Designing a nanobody against endoribonuclease L-PSP

The target is endoribonuclease L-PSP from Coriobacteriia, and the sequence used here may be one domain of the protein.

Target sequence: MKYSINAALAPEALGPYSQGTTAGRLVFAAGQVAVREDDPSRLVDGGITEQTERVIQIVSVLLAEAGCTLADVAQTTVYLADLDDLDAMNEVYGRHFVTPAPARSVVEVARLPLGALVEMDCVACR

The site is largely acidic. Target Asp82, Asp84, Asp85 and Asp87 run from a loop into a helix, with Glu108 on a nearby strand. Alongside lie Leu117 and a loop carrying Arg42, Asp45, Gly46 and Gly47.

Starting nanobody: QVQLQESGGGLVQPGGSLRLSCAASGFTSNIVEMRWYRQAPGEEREFVAFIKIRKGIINYADSVKGRFTISRDNGKNTLYLQMNSLKPEDTAVYFCVARLRGRPDSWGQGTQVTVSS

In silico complex, binder last:
Amino acid sequence: MKYSINAALAPEALGPYSQGTTAGRLVFAAGQVAVREDDPSRLVDGGITEQTERVIQIVSVLLAEAGCTLADVAQTTVYLADLDDLDAMNEVYGRHFVTPAPARSVVEVARLPLGALVEMDCVACR
Amino acid sequence: QVQLQESGGGLVQPGGSLRLSCAASGFTSNIVEMRWYRQAPGEEREFVAFIKIRKGIINYADSVKGRFTISRDNGKNTLYLQMNSLKPEDTAVYFCVARLRGRPDSWGQGTQVTVSS
Repeated sequence: MKYSINAALAPEALGPYSQGTTAGRLVFAAGQVAVREDDPSRLVDGGITEQTERVIQIVSVLLAEAGCTLADVAQTTVYLADLDDLDAMNEVYGRHFVTPAPARSVVEVARLPLGALVEMDCVACR
Repeated sequence: QVQLQESGGGLVQPGGSLRLSCAASGFTSNIVEMRWYRQAPGEEREFVAFIKIRKGIINYADSVKGRFTISRDNGKNTLYLQMNSLKPEDTAVYFCVARLRGRPDSWGQGTQVTVSS
């Protein structure tokens, strides 16, 4: 049985998707970019470090709505506008995703929403 | 072991323009991004703009968008910041920063920009 996640403290889904979903023990967070808390039509100021921090914060809020923490994440996918940002992204990411770390893919994409540098989705297991 | 040297700061009247330069030297082949930051007295350091070296992606802080233009000189690893329509609020020490693949960021010493009548 599939259910939607509706977290008040996360960016509203502005399209034909849910912020996240649950299906049995699996929790899916929709891909997130680093939008501002006070204005979700704009990105946080700064570069990859600031944007990665904000993306992980948003994902954490979505997971908490389903009773999960970042420690419950089994898989992440990270989308980068420029793969030369990998090391800087990893520095932030590694502070939040401790051992045992999720399975992960990282890819370079042509563009991200709002001109973001990073987007991340995940699957957690509760 | 990248050295950064800013220049082009100075005193200018409101509405005026300045062009900052940042020359990078040393082991510059590992530079993946260059940035401008600024810091006014008693305030925290503020992001101004960045440019990605490989992809050419450029971004600006909201406070300077439309007035400042970041650019670089081909093959020389020289970063520029063209500052137009300057306001007293732009008064600060401006820092050039290079992000290096696999190493800590390199920072310049800063150049003073003062906008005052």

Residues are numbered sequentially along each chain, without an antibody numbering scheme. CDR1, CDR2 and CDR3 are the nanobody's binding loops. Each step changes the best design so far and is compared with it. All structures and binding effects here are computed predictions, and none is an experimental measurement.

Step 1. What does R101Y do in CDR3?

Result: Computed binding goes up. Binder Arg101 forms a salt bridge with target Asp84, whereas tyrosine rests against both Asp84 and Asp87. Binder Arg99 also gains a salt bridge to Asp87. The broad ring and the new pairing nearby may together outweigh the lost charge. R101Y is carried forward.

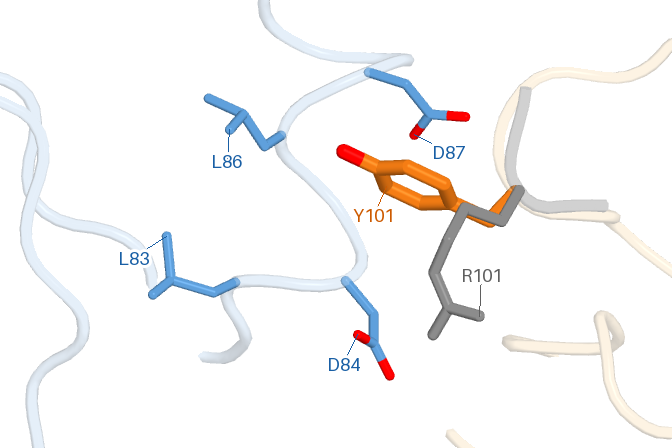
R101Y beside target Asp84 and Asp87, with the old side chain in gray, the new one in orange and target residues in blue. Throughout, dashed lines are the polar contacts of just the one model drawn; only those that persist from model to model count as bonds in the text.

Step 2. How does I57M + Y101R + R103S fare?

Result: It scores below the best design so far and is dropped. In CDR2, Met57 keeps isoleucine's contact with target Ala81 and adds Leu117. Binder position 103 has no stable partner before or after. Arg101 recovers its salt bridge to target Asp84, but target Asp87 loses both the bridge from binder Arg99 and a hydrogen bond from the Gly102 backbone. That looser hold on Asp87 is a plausible cause.

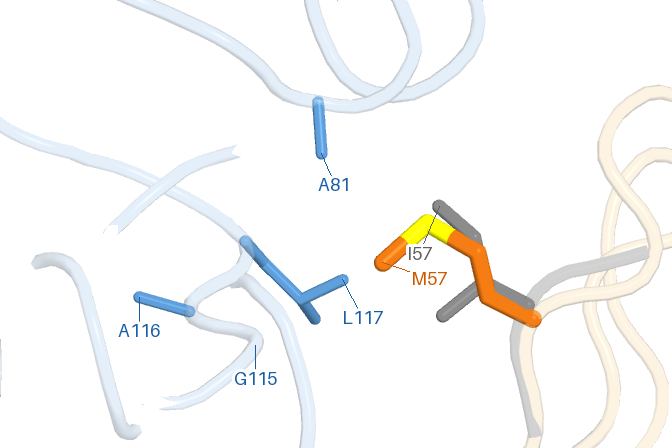
I57M with target Ala81 and Leu117.

Step 3. What follows from K52H + I53V in CDR2?

Result: The variant is predicted to bind far worse and is discarded. Binder Lys52 pairs with target Asp85 and lies against Leu117, while Ile53 makes no lasting target contact. The variant cannot be placed reliably on the target, so there are no new contacts to explain the loss.

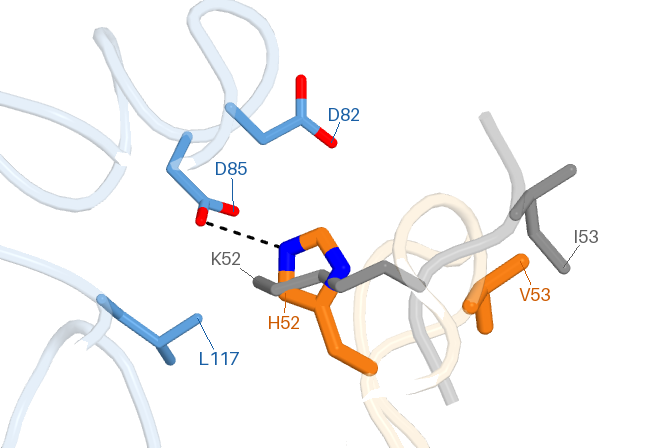
K52H + I53V near target Asp82, Asp85 and Leu117.

Step 4. What happens with R35Y + F50Q + R54K?

Result: Computed binding falls sharply, and the changes are not kept. Beforehand, Arg35 in CDR1 only grazes target Gly47, Ile48 and Glu50. In CDR2, Phe50 sits against target Gly47 and Leu117, and Arg54 forms salt bridges with Asp82, Asp84 and Glu108. The new arrangement is uncertain. Glutamine gives up an aromatic surface and lysine spans neighbouring carboxylates less readily than arginine, so either could contribute.

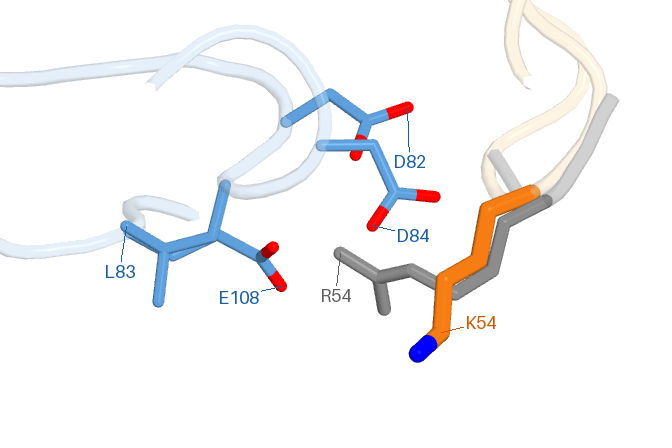
R54K, with the variant laid onto the earlier design's pose, near target Asp82, Asp84 and Glu108.

Step 5. How does the CDR2 pair K52H + I57M compare?

Result: Computed binding is about level, so the best design so far stands. His52 replaces lysine's salt bridge to target Asp85 with a hydrogen bond, keeps Leu117 and adds contact with Asp82. Met57 lies on target Leu117 instead of Ala81.

Other binder residues adjust. Arg35 gains a salt bridge to target Glu50, and Phe50 exchanges Leu117 for Gly46. Lys55 now leans on target Ala81 but loses its hydrogen bond to that backbone and its bridge to Glu108. The gains and losses appear to cancel.

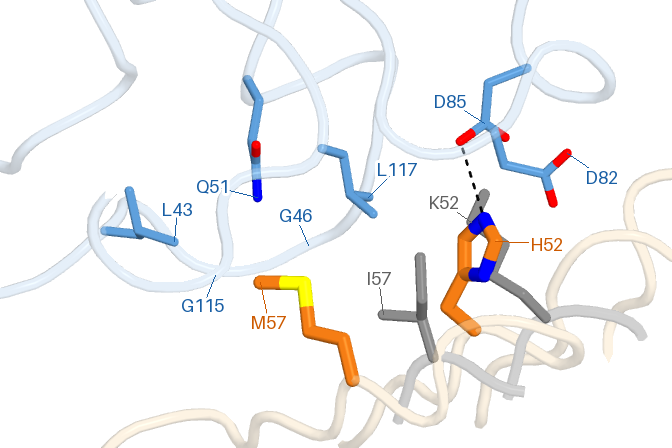
K52H + I57M among target Asp82, Asp85 and Leu117.

Step 6. What is the effect of I57R + Y101R + R103L?

Result: The set is expected to hurt badly and is left behind. No trustworthy complex emerges. Arg57 puts a long charged chain where isoleucine meets target Ala81, which may suit that nonpolar contact poorly. The binder also gives up the Tyr101 ring on target Asp84 and Asp87, and the charge of Arg103, which has no regular partner.

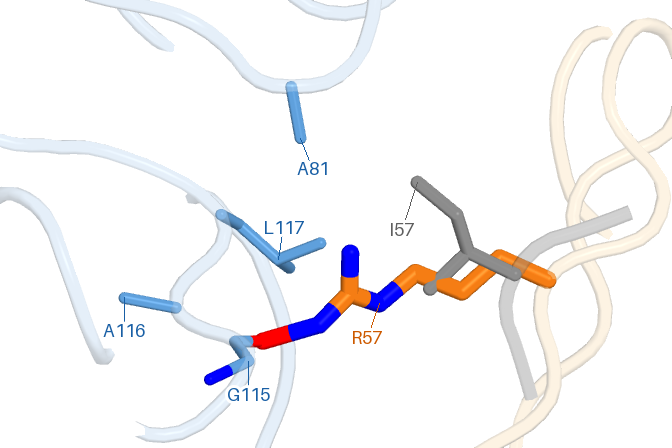
I57R near target Ala81 and Leu117.

Step 7. Where does F50Y + K55R + Y101Q lead?

Result: The modelled interface deteriorates, and the set is dropped. Tyr50 keeps the ring's contacts with target Gly47 and Leu117 and adds Gly46. Arg55 preserves lysine's links to target Ala81, Asp82 and Glu108. Gln101, however, only brushes target Asp84 and Asp87, and binder Arg99 and Gly102 both let go of Asp87. The contacts point to position 101, though this step does not isolate it.

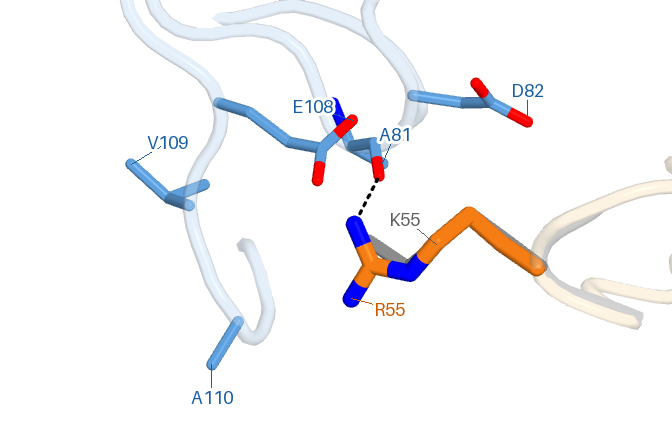
K55R beside target Ala81, Asp82 and Glu108.

Step 8. What does R99L + Y101R do in CDR3?

Result: This variant is predicted to bind worse and is not retained. Binder Arg99 bridges to target Asp85 and Asp87, whereas leucine finds no steady partner. Arg101 pairs with target Asp84, but the tyrosine's contact with Asp87 goes, as does the hydrogen bond from binder Gly102. A nonpolar side chain probably offers little to this acidic helix.

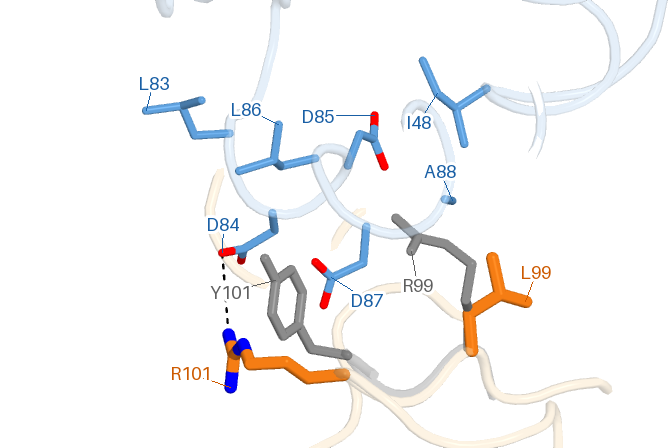
R99L + Y101R facing target Asp84, Asp85, Asp87 and Ala88.

Step 9. What comes of V32M + F50S + R54V?

Result: It scores far below the best design so far, which stays in place. Val32 in CDR1 touches target Asp84, and methionine needs more room. Ser50 removes the ring that covers target Gly47 and Leu117, and Val54 cannot form arginine's salt bridges. Any of these could matter, but the model gives no dependable placement to check.

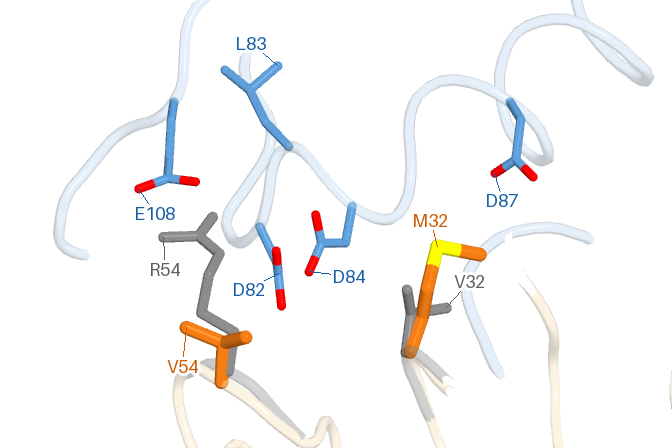
V32M + R54V, overlaid on the earlier design's pose, with target Asp82, Asp84 and Glu108.

Step 10. How does the design respond to R35V + K55E + I57S?

Result: Computed binding goes down steeply, and the set is discarded. The variant's position is unresolved. Binder Lys55 pairs with target Glu108 and lies against Asp82, so a glutamate there would probably be repelled. Val35 removes another positive charge, and Ser57 offers target Ala81 less nonpolar surface than isoleucine.

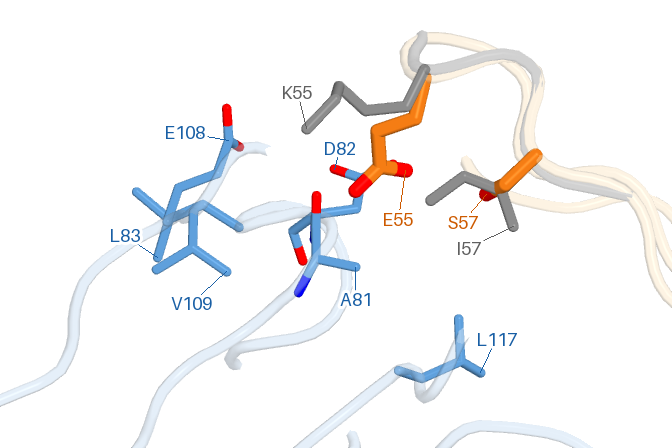
K55E + I57S, superposed on the earlier design's pose, near target Ala81, Asp82, Glu108 and Leu117.

Step 11. What happens with K52H + I57M + D105S?

Result: The modelled interface improves, and all three changes are carried forward. The contact shifts match step 5: His52 hydrogen-bonds to target Asp85, Met57 moves onto Leu117 and Arg35 reaches Glu50, while Lys55 loses Glu108. The only difference from that variant is D105S in CDR3, which therefore earns the credit in this setting. Neither aspartate nor serine there contacts the target consistently. Removing a negative charge may ease longer-range repulsion from the acidic site, or alter the loop's shape.

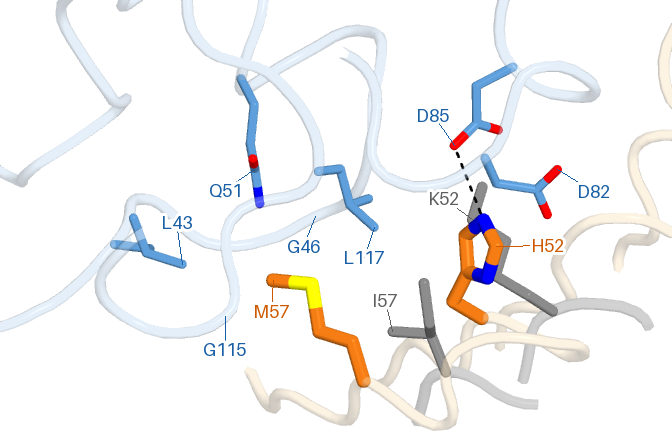
K52H + I57M with target Gly46, Asp82, Asp85 and Leu117.

Step 12. How does V32I + R54L + G102R fare?

Result: Much weaker binding is predicted, and the changes are set aside. No reliable complex is found. Leu54 cannot keep arginine's salt bridges to target Asp82 and Glu108, and Ile32 adds bulk beside Asp84. Replacing binder Gly102 may also disturb the backbone that hydrogen-bonds to target Asp87.

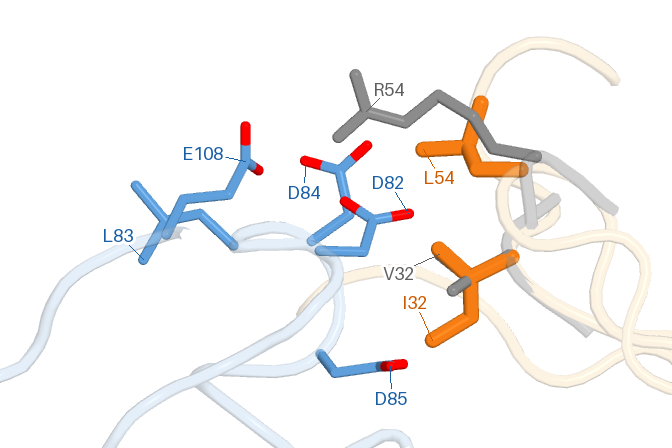
V32I + R54L, placed on the earlier design's pose, beside target Asp82, Asp84 and Glu108.

Step 13. What follows from N59D + R99L?

Result: The pair is expected to hurt greatly and is not kept. Asn59 in CDR2 lies against target Asp45 and hydrogen-bonds to the Gly46 backbone. Aspartate would bring like charges together and has no side-chain hydrogen to donate. Leu99 also forfeits the bridges to target Asp85 and Asp87. Both explanations are inferences, since the variant's placement is uncertain.

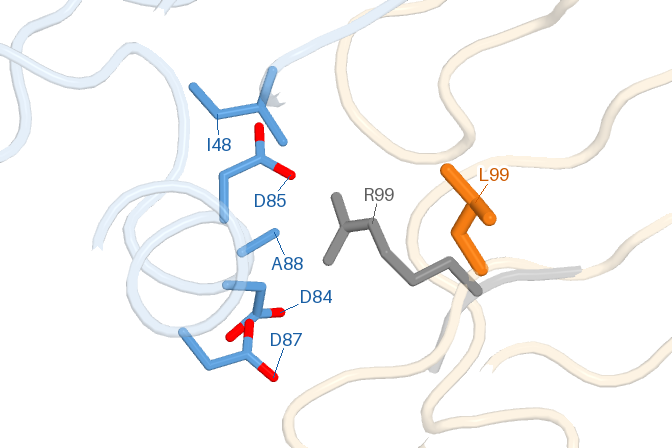
R99L, laid onto the earlier design's pose, with target Asp85, Asp87 and Ala88.

Step 14. What is the effect of M57K + R99L + R103S?

Result: Computed binding drops a long way, so the best design so far stands. The model settles on no clear arrangement. Lys57 would put a charge where methionine meets target Leu117. CDR3 also loses Arg99, with its salt bridges, and Arg103, which just skims target Asp87.

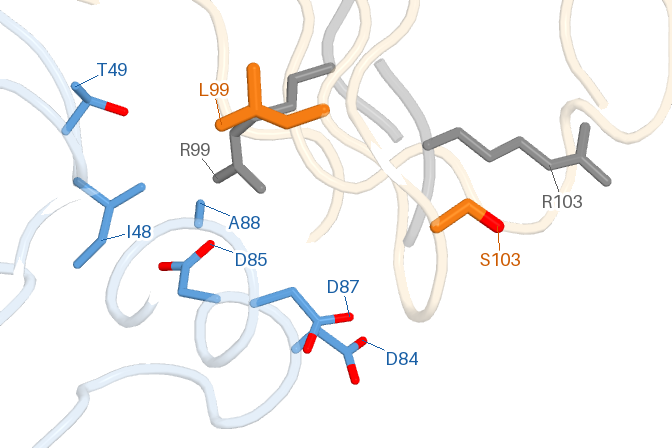
R99L + R103S near target Asp85, Asp87 and Ala88.

Step 15. What does L100R + Y101R do in CDR3?

Result: It scores above the best design so far, and both changes are kept. Leu100 only grazes target Asp87, and Arg100 has no persistent contact. Arg101 gives up tyrosine's contact with Asp87 but both rests on target Asp84 and forms a salt bridge with it. Binder Arg54 gains a hydrogen bond to the target's Ala81 backbone, while Arg99 loses its bridge to Asp87.

Added positive charge near an acidic surface may explain the gain. Because tyrosine scores above arginine in step 1, the preference at position 101 may depend on its surroundings, or Arg100 may be compensating.

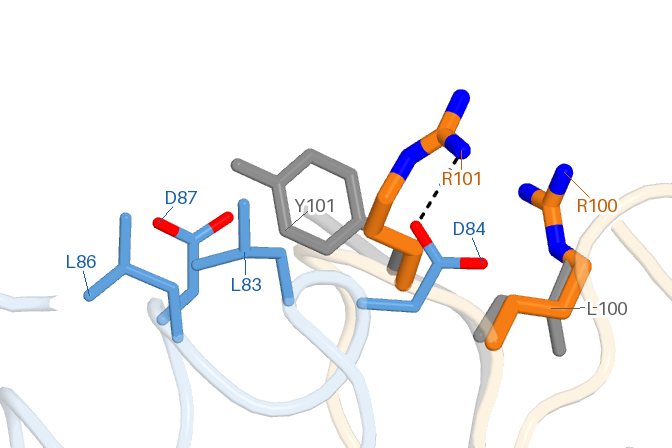
L100R + Y101R beside target Asp84 and Asp87.

This is the best design overall, and it is predicted to bind far better than the start, with a confidently modelled interface. Its net changes are K52H + I57M + L100R + D105S, as position 101 is back to arginine.

Final nanobody: QVQLQESGGGLVQPGGSLRLSCAASGFTSNIVEMRWYRQAPGEEREFVAFIHIRKGMINYADSVKGRFTISRDNGKNTLYLQMNSLKPEDTAVYFCVARRRGRPSSWGQGTQVTVSS

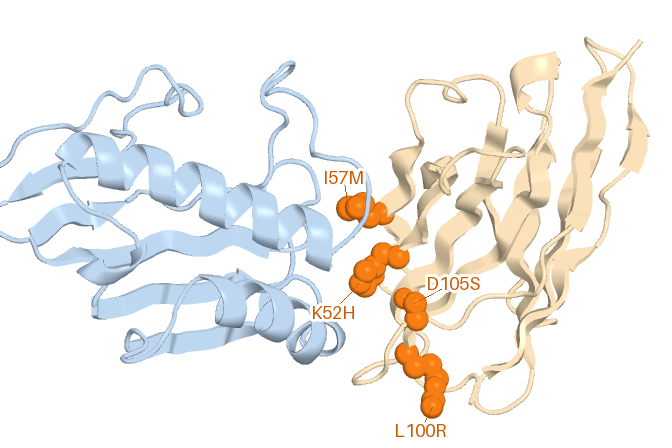
The whole final complex, with the target in pale blue, the binder in pale orange and side chains that differ from the start as orange spheres.

For this target, the predictions favor a positively charged binding face. Binder Arg54 meets target Asp82 and Glu108, Arg99 meets Asp85, Arg101 meets Asp84, and Arg35 meets Glu50. Tyrosine also serves at position 101. Charge without direct contact may count too, as Ser105 and Arg100 suggest. An acid still has a place opposite basic residues, where framework Asp62 pairs with target Arg36 and Arg42.

Around these charges, the favored binder has aromatic rings at 47 and 50 over the target's Asp45 to Gly47 loop, with Asn59 hydrogen-bonding to its backbone. It has a nonpolar residue at 57 for target Ala81 or Leu117, and histidine or lysine at 52 for Asp85.

The predictions argue against acids at binder positions 55 and 59, polar or charged residues at 57, losing the ring at 50, and replacing Arg54 or Arg99. Each of these cautions comes from combined changes, so the cost of any single one remains uncertain.